The target is an esterase from the Sulfolobaceae. The site in question spans a helix near its N terminus, a nearby strand, and a later helix with its adjoining loop.

Target sequence: MMEEDFNNLLYKNEALFRFMGIKFTKVEKGYAEVTLDYKEELTRIGGMLHGAIIFASMDYAGSYAVKSLGVKDAFTIQFNILFMKQMKEQPFKFVARVIRHTRKYAYVEIEAYSKGELSAKGSGVWHIINDKE

The binder is a nanobody that starts as: EVQLVESGGGLVQAGGSLRLSCAASGFISHFYLMTWYRQAPGKEREWVAAIFLEYMTDYADSVKGRFTISRDNSKNTVYLQMNSLKPEDTAVYYCNVKEPAEGNSRSDYWGQGTQVTVSS

Predicted complex (target, then binder):
Amino acid sequence: MMEEDFNNLLYKNEALFRFMGIKFTKVEKGYAEVTLDYKEELTRIGGMLHGAIIFASMDYAGSYAVKSLGVKDAFTIQFNILFMKQMKEQPFKFVARVIRHTRKYAYVEIEAYSKGELSAKGSGVWHIINDKE
Amino acid sequence: EVQLVESGGGLVQAGGSLRLSCAASGFISHFYLMTWYRQAPGKEREWVAAIFLEYMTDYADSVKGRFTISRDNSKNTVYLQMNSLKPEDTAVYYCNVKEPAEGNSRSDYWGQGTQVTVSS
């Protein structure tokens, strides 16, 4: 799938994706990259990205890294984030990799960058939904 | 490799309905983008509707509210339910499937088309 077509479908179908201005720049089997433009509405007091926005961006990247495995669906069931540095300056980039998966679960690691500097690190588990037949 | 075969076309009176099917041979992942296009004689091919996964859909303005795209990955099949058909819906309808890709490994598959003719 072209990332361009995919982003257009998400923009039309998901108000949160559109509101945040997220873009997938790379999606391949077990891997996804997203970018996010700075918008004042996405910040906390002090002008850095709100932690909730960082989570949402990581969750989009992780979810579609898992879905790119070709599964029917996937839902986040556990997620931890270490916020290491404030994310104030573009580009904002989020990189997700499926580290291990079984038929029912995927373990994913996500890194968040601000101006090329690693600024947050996440890890989580997705429950995989498969076709049963 | 994926081969696509459209079916369900035919002649129908204005206001009627048709259901198109696109059957795929070979493996189709839930992560593939599936699209219907149409081409009327003497006109350029027109994007009609798209579905990603089983629930992310989009429609051309000219068909919104009248057409519904759906998919059943257990049957490797995509459907286009066409209601309230108009003469301007007359065209050959083509199914397209895009494999998820980054860079140079993209695959793009087309069916042969099925004719839909809507009479006044």
């Amino acid at each position: 799938m072209m990332e361009e077509d995919f982003n257009n479908l998400l923009y039309k179908n998901e108000a949160l994706f559109r509101f945040m201005g997220i873009k997938f720049t790379k999606v391949e089997k077990g891997y996804a990259e997203v970018t996010l433009d700075y918008k004042e509405e996405l910040t906390r007091i002090g002008g850095m990205l709100h932690g909730a926005i960082i989570f949402a961006s990581m969750d989009y990247a992780g979810s579609y890294a898992v879905k790119s495995l070709g599964v029917k669906d996937a839902f986040t069931i556990q997620f931890n984030i270490l916020f290491m540095k404030q994310m104030k300056e573009q580009p904002f980039k989020f990189v997700a990799r499926v580290i291990r998966h079984t038929r029912k679960y995927a373990y994913v690691e996500i890194e968040a960058y601000s101006k090329g500097e690693l600024s947050a690190k996440g890890s989580g588990v997705w429950h995989i939904i498969n076709d049963k037949e | 490799e994926v081969q696509l075969v459209e079916s369900g076309g035919g002649l129908v009176q204005a206001g009627g309905s048709l259901r198109l099917s696109c059957a795929a041979s070979g493996f189709i992942s839930h992560f593939y983008l599936m699209t219907w296009y149409r081409q009327a004689p003497g006109k350029e091919r027109e994007w009609v509707a798209a579905i990603f996964l089983e629930y992310m859909t989009d429609y051309a303005d000219s068909v919104k509210g009248r057409f519904t795209i759906s998919r059943d990955n257990s049957k490797n099949t995509v459907y286009l339910q066409m209601n309230s058909l108009k003469p301007e819906d007359t065209a050959v309808y083509y199914c397209n499937v895009k494999e998820p890709a980054e860079g140079n490994s993209r695959s793009d598959y087309w069916g042969q088309g099925t004719q839909v003719t809507v009479s006044s």

Every structure here is modeled, so read each effect on binding as a prediction, not a measurement. Numbering is sequential along each chain and follows no antibody scheme.

Initially, binder Phe31 in CDR1 nestles against target Val27, Tyr64, Lys67 and Ser68. Binder Phe52 in CDR2 meets target Phe6, and binder Lys98 in CDR3 forms a salt bridge with target Asp5. Each candidate makes swaps in the parent sequence, the best binder design so far.

What does F52Y+L53I+A101F do?

Prediction: Binding is expected to be much weaker, and the parent sequence stays. Binder position 52 gains a hydroxyl beside target Phe6, while Ala101, which grazes target Glu3 and Val27, becomes bulky. Crowding is possible, but no reliable pose emerges to show it.

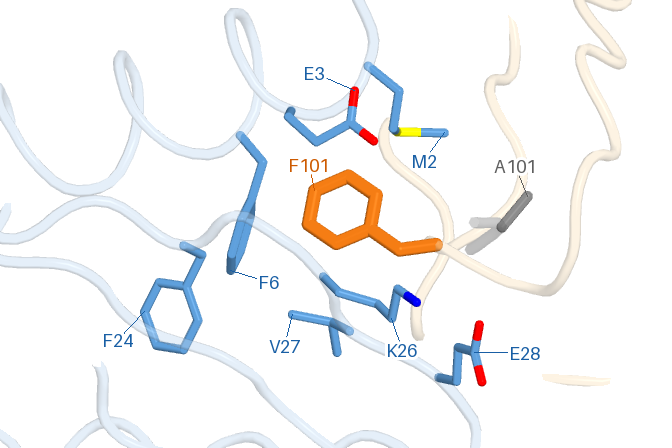
A101F near target Glu3, Phe6 and Val27, with the old side chain gray, the new one orange and target residues blue. These views use one predicted model apiece and draw its polar contacts as dashes; the discussion ignores those that don't recur across predictions.

How does F31L+Y55L+D58H fare?

Prediction: This is a far poorer predicted binder, and it is dropped. The swaps remove the binder's Phe31 ring and the Asp58 salt bridge to target Lys12. Either loss could matter, though the candidate cannot be placed with confidence.

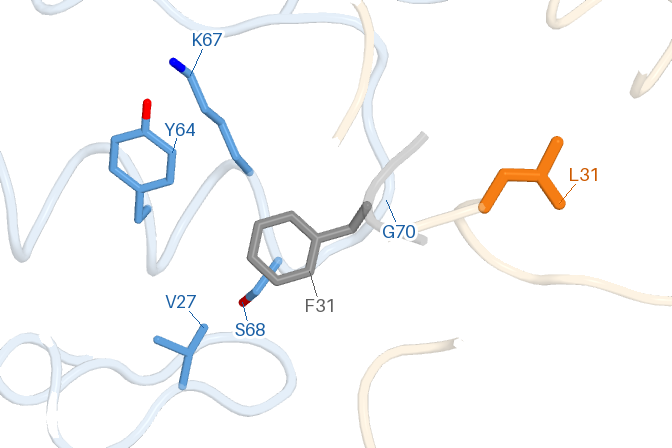
F31L, overlaid on the parent pose, near target Val27, Tyr64 and Lys67.

What about F31Y+F52W+P100L?

Prediction: The trio is predicted to impair binding severely and is set aside. Binder Pro100 has no steady contact to lose, so suspicion falls on the enlarged rings at 31 and 52. Where they would sit is unresolved.

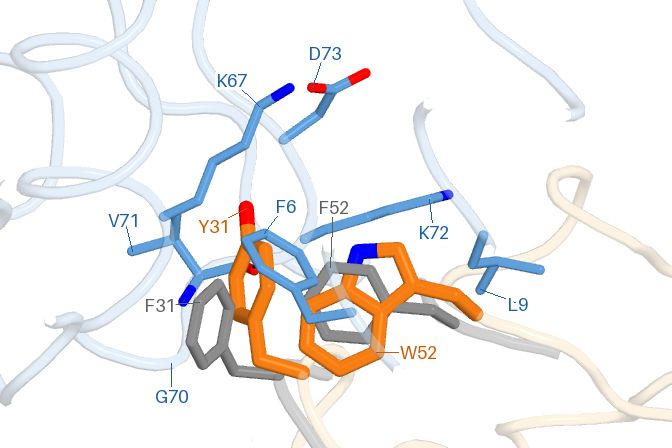
F31Y+F52W near target Phe6, Leu9 and Lys67.

Where does H30Y+F31D+D58W lead?

Prediction: To much weaker predicted binding, with no dependable pose, so the parent sequence holds. Burying aspartate in place of binder Phe31 would probably be costly, and tryptophan at 58 cannot form a salt bridge with target Lys12.

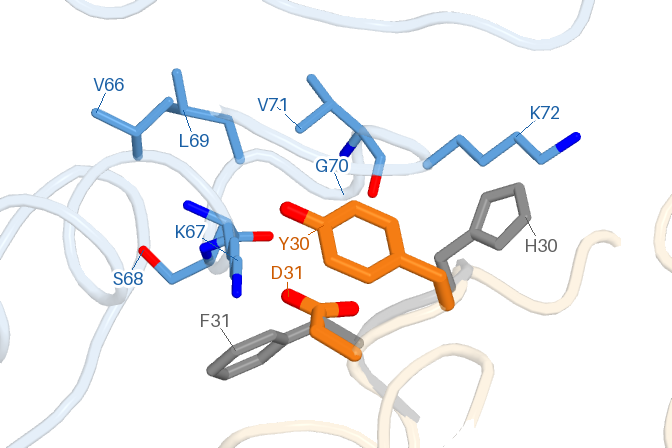
H30Y+F31D, overlaid on the parent pose, near target Lys67, Ser68 and Val71.

What follows from L33R+F52L+E54D?

Prediction: Modeled binding is far weaker, and nothing carries forward. Arginine at binder position 33 might seem suited to target Asp5, which Leu33 touches, but target Phe6 and Leu9 make the neighborhood hydrophobic. Without a trustworthy pose, that mismatch remains a guess.

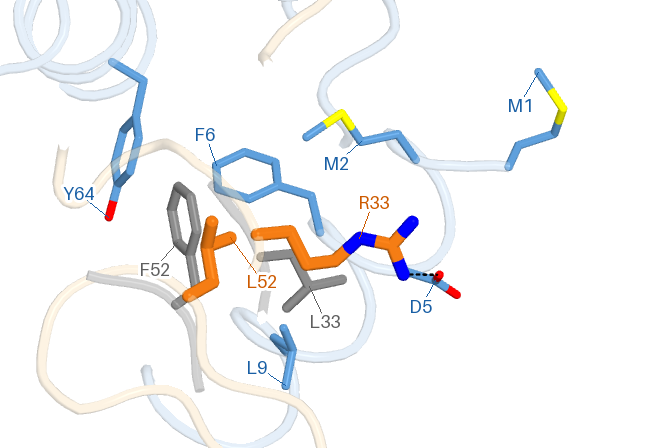
L33R+F52L near target Asp5, Phe6 and Leu9.

And Y55N+K98F+E102R?

Prediction: These swaps are predicted to impair binding greatly and are discarded. Binder Tyr55 and Glu102 only brush the target, whereas Lys98 pairs with target Asp5. Losing that salt bridge is a plausible cause, although the new contacts are unknown.

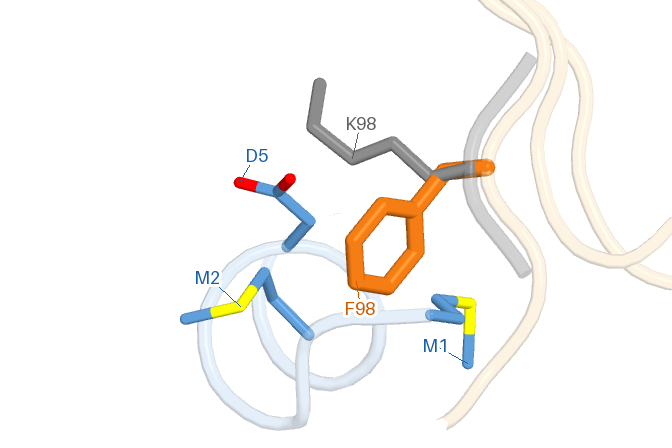
K98F, overlaid on the parent pose, near target Met1, Met2 and Asp5.

How does F52L+L53I+Y55W compare?

Prediction: It is a much poorer predicted binder than the parent sequence, which remains. CDR2 loses the ring facing target Phe6, changes branching at 53 and gains bulk near target Lys67. No convincing pose helps separate these effects.

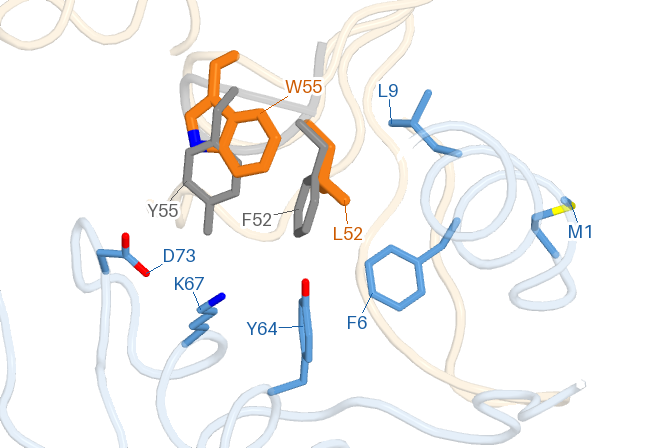
F52L+Y55W near target Phe6, Lys67 and Asp73.

What happens with H30Y+M56L+N104G?

Prediction: Predicted binding is stronger, and this becomes the parent sequence. Like the histidine, binder Tyr30 rests against target Val71, Lys72 and Asp131, hydrogen bonding to the last. Binder Leu56 keeps target Leu10 and Asn13 but releases Tyr64, while binder Gly104 now skims target Glu28. The larger ring at 30 may fit better, but the contacts do not clearly explain the gain.

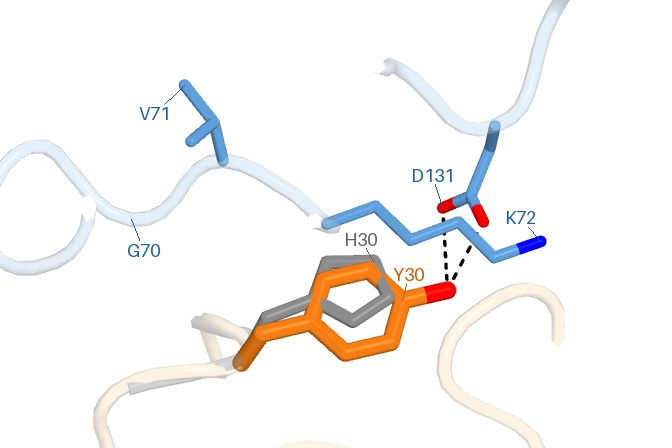
H30Y near target Val71, Lys72 and Asp131.

What comes of L33I+D58N+E102D?

Prediction: The set is predicted to improve binding, and all three swaps are kept. As the pose shifts, binder position 33 trades target Asp5 for Leu9, plausibly a better hydrophobic match. Binder Asn58 gives up the salt bridge to target Lys12, and binder Asp102 reaches target Lys26. Elsewhere, binder Pro100 gains target Phe6, and binder Arg106 leaves target Met2.

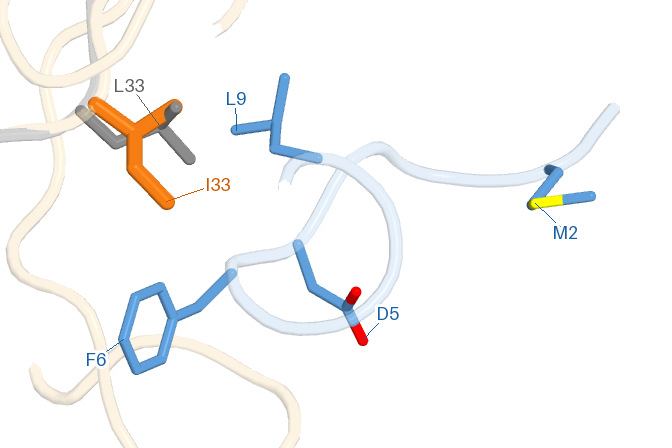
L33I near target Asp5, Phe6 and Leu9.

What should we expect of Y30I+N58L+P100L?

Prediction: Far weaker computed binding, so none is retained. In a shifted pose, binder Leu58 leans on target Lys12, and binder Leu100 exchanges target Phe6 for Met2 and Val27. Binder Ile30 loses tyrosine's close packing and its hydrogen bond to target Asp131, which now lies near the like charge of binder Glu54. These costs may outweigh the new packing.

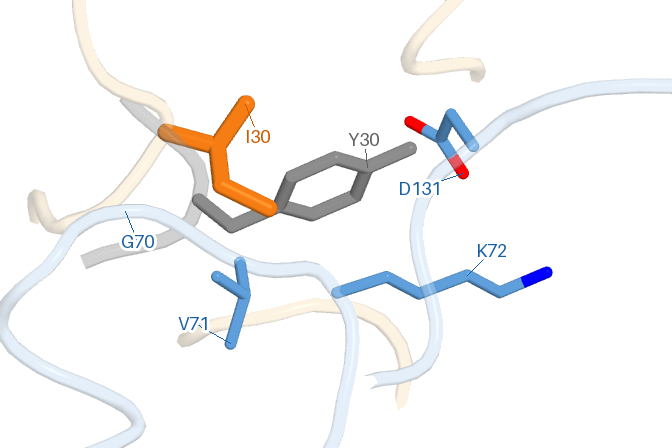
Y30I near target Gly70, Val71, Lys72 and Asp131.

How about F31Q+L53F+G103I?

Prediction: This candidate is a much poorer predicted binder and goes no further. Binder Phe53 adds target Lys67 to the Tyr64 contact, and binder Ile103 finds no steady partner. Binder Gln31 merely grazes the surface, where phenylalanine sits against target Val27, Lys67 and Ser68. A flexible polar chain probably fills that space poorly.

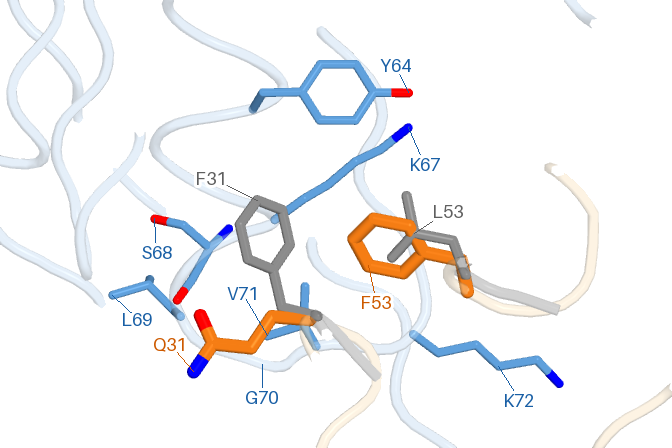
F31Q+L53F near target Tyr64, Lys67 and Ser68.

What is the effect of F31V+F52Y+R106Y?

Prediction: Predicted binding is much weaker, leaving the parent sequence in place. Valine may be too short to replace binder Phe31, and the hydroxyl at 52 may not suit target Phe6 and Leu9. The pose is too uncertain to confirm either idea.

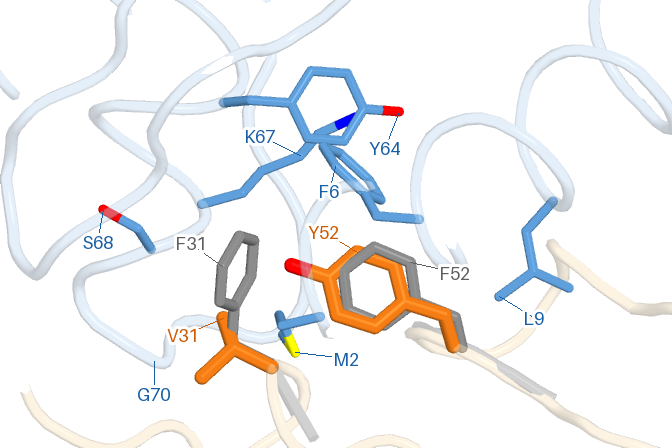
F31V+F52Y near target Phe6, Leu9, Lys67 and Ser68.

Where does F52L+L53N+R106S take us?

Prediction: To a better predicted binder, which becomes the parent sequence. Binder Leu52 keeps target Phe6 but loses Leu9, binder Asn53 lets go of target Tyr64, and binder position 106 still lacks a steady contact. The pose shifts: binder Phe31 gains target Met2 and Tyr64, binder Tyr30 adds a backbone hydrogen bond with target Gly70, and binder Pro100 leaves target Phe6. Trimming CDR2 may let CDR1 settle closer.

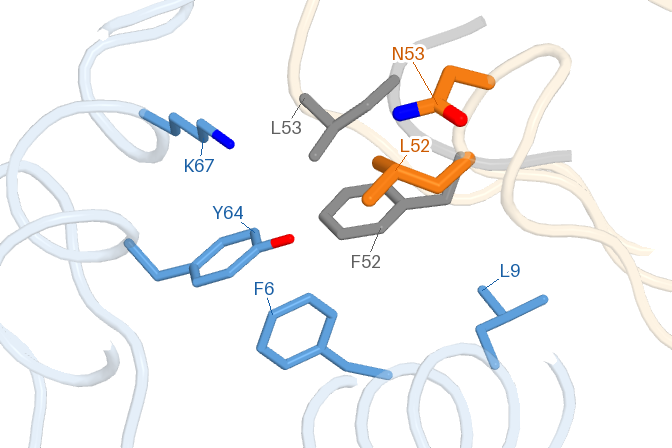
F52L+L53N near target Phe6, Leu9 and Tyr64.

What do we make of S29A+F31Y+G104L?

Prediction: It is predicted to impair binding sharply and is not adopted. Binder Ser29 touches target Gly70, and binder Phe31 is surrounded by target residues including Met2, Phe6 and Tyr64, perhaps leaving no room for a hydroxyl. Replacing binder Gly104 could also stiffen CDR3. No credible pose settles the matter.

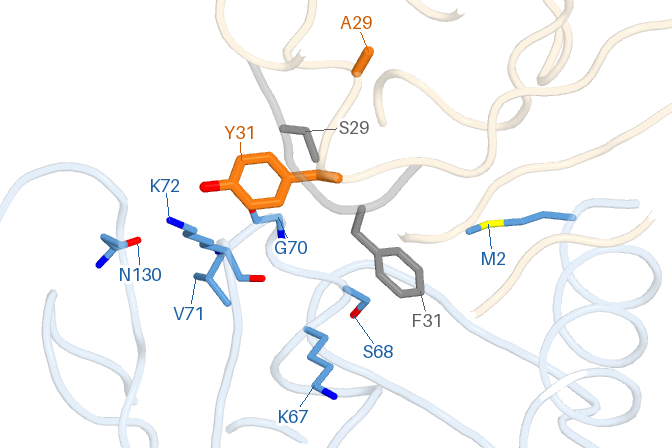
S29A+F31Y, overlaid on the parent pose, near target Met2, Lys67 and Gly70.

How does N58D+P100I+D102E turn out?

Prediction: Modeled binding is weaker, and the parent sequence stands. Binder Asp58 still touches target Lys12, without restoring the salt bridge. Binder Ile100 trades target Lys29 for Val27, binder Glu102 loosens the contact with target Lys29, and binder Ala101 loses its backbone hydrogen bond to that lysine. Rigid proline and the shorter aspartate may hold this loop in place.

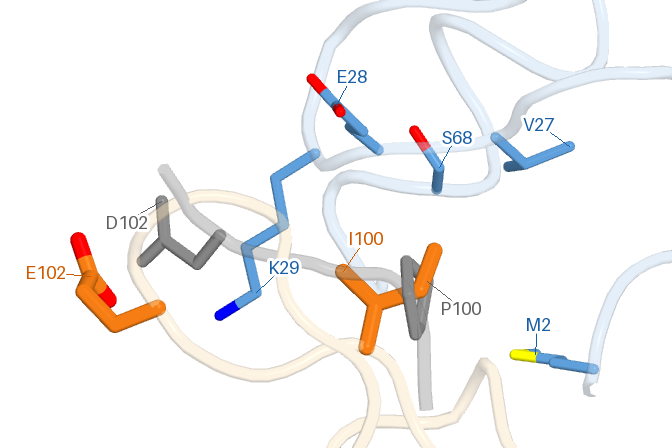
P100I+D102E near target Val27, Glu28 and Lys29.

The best design overall, a far better predicted binder than the start, carries H30Y+L33I+F52L+L53N+M56L+D58N+E102D+N104G+R106S and has a confidently modeled interface.

Final sequence: EVQLVESGGGLVQAGGSLRLSCAASGFISYFYIMTWYRQAPGKEREWVAAILNEYLTNYADSVKGRFTISRDNSKNTVYLQMNSLKPEDTAVYYCNVKEPADGGSSSDYWGQGTQVTVSS

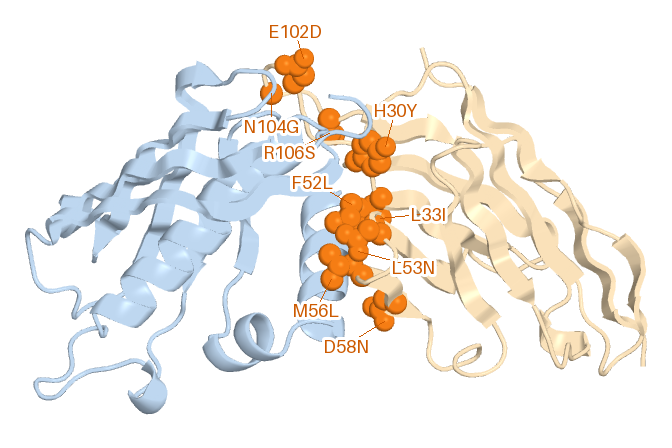
The final complex, with the target pale blue, the binder pale orange and side chains that differ from the start as orange spheres.

What, then, does this target want? No swap is tested alone, so the lessons are inferences. In CDR1, the predictions favor tyrosine at 30, hydrogen bonded to target Asp131, and phenylalanine at 31, seated among target Met2, Phe6, Val27 and Tyr64. They favor medium aliphatic side chains at binder positions 33, 52 and 56, along the helix face bearing target Phe6, Leu9 and Leu10. In CDR3, they favor Lys98 opposite target Asp5, with Pro100 and Asp102 beside target Lys29.

They disfavor replacing binder Phe31, Lys98 or Pro100, or enlarging the ring at 52, since every candidate doing so is a poorer predicted binder. Context matters too: H30Y and F52L each appear in both better and poorer predicted binders, so the preference is for these side chains in combination.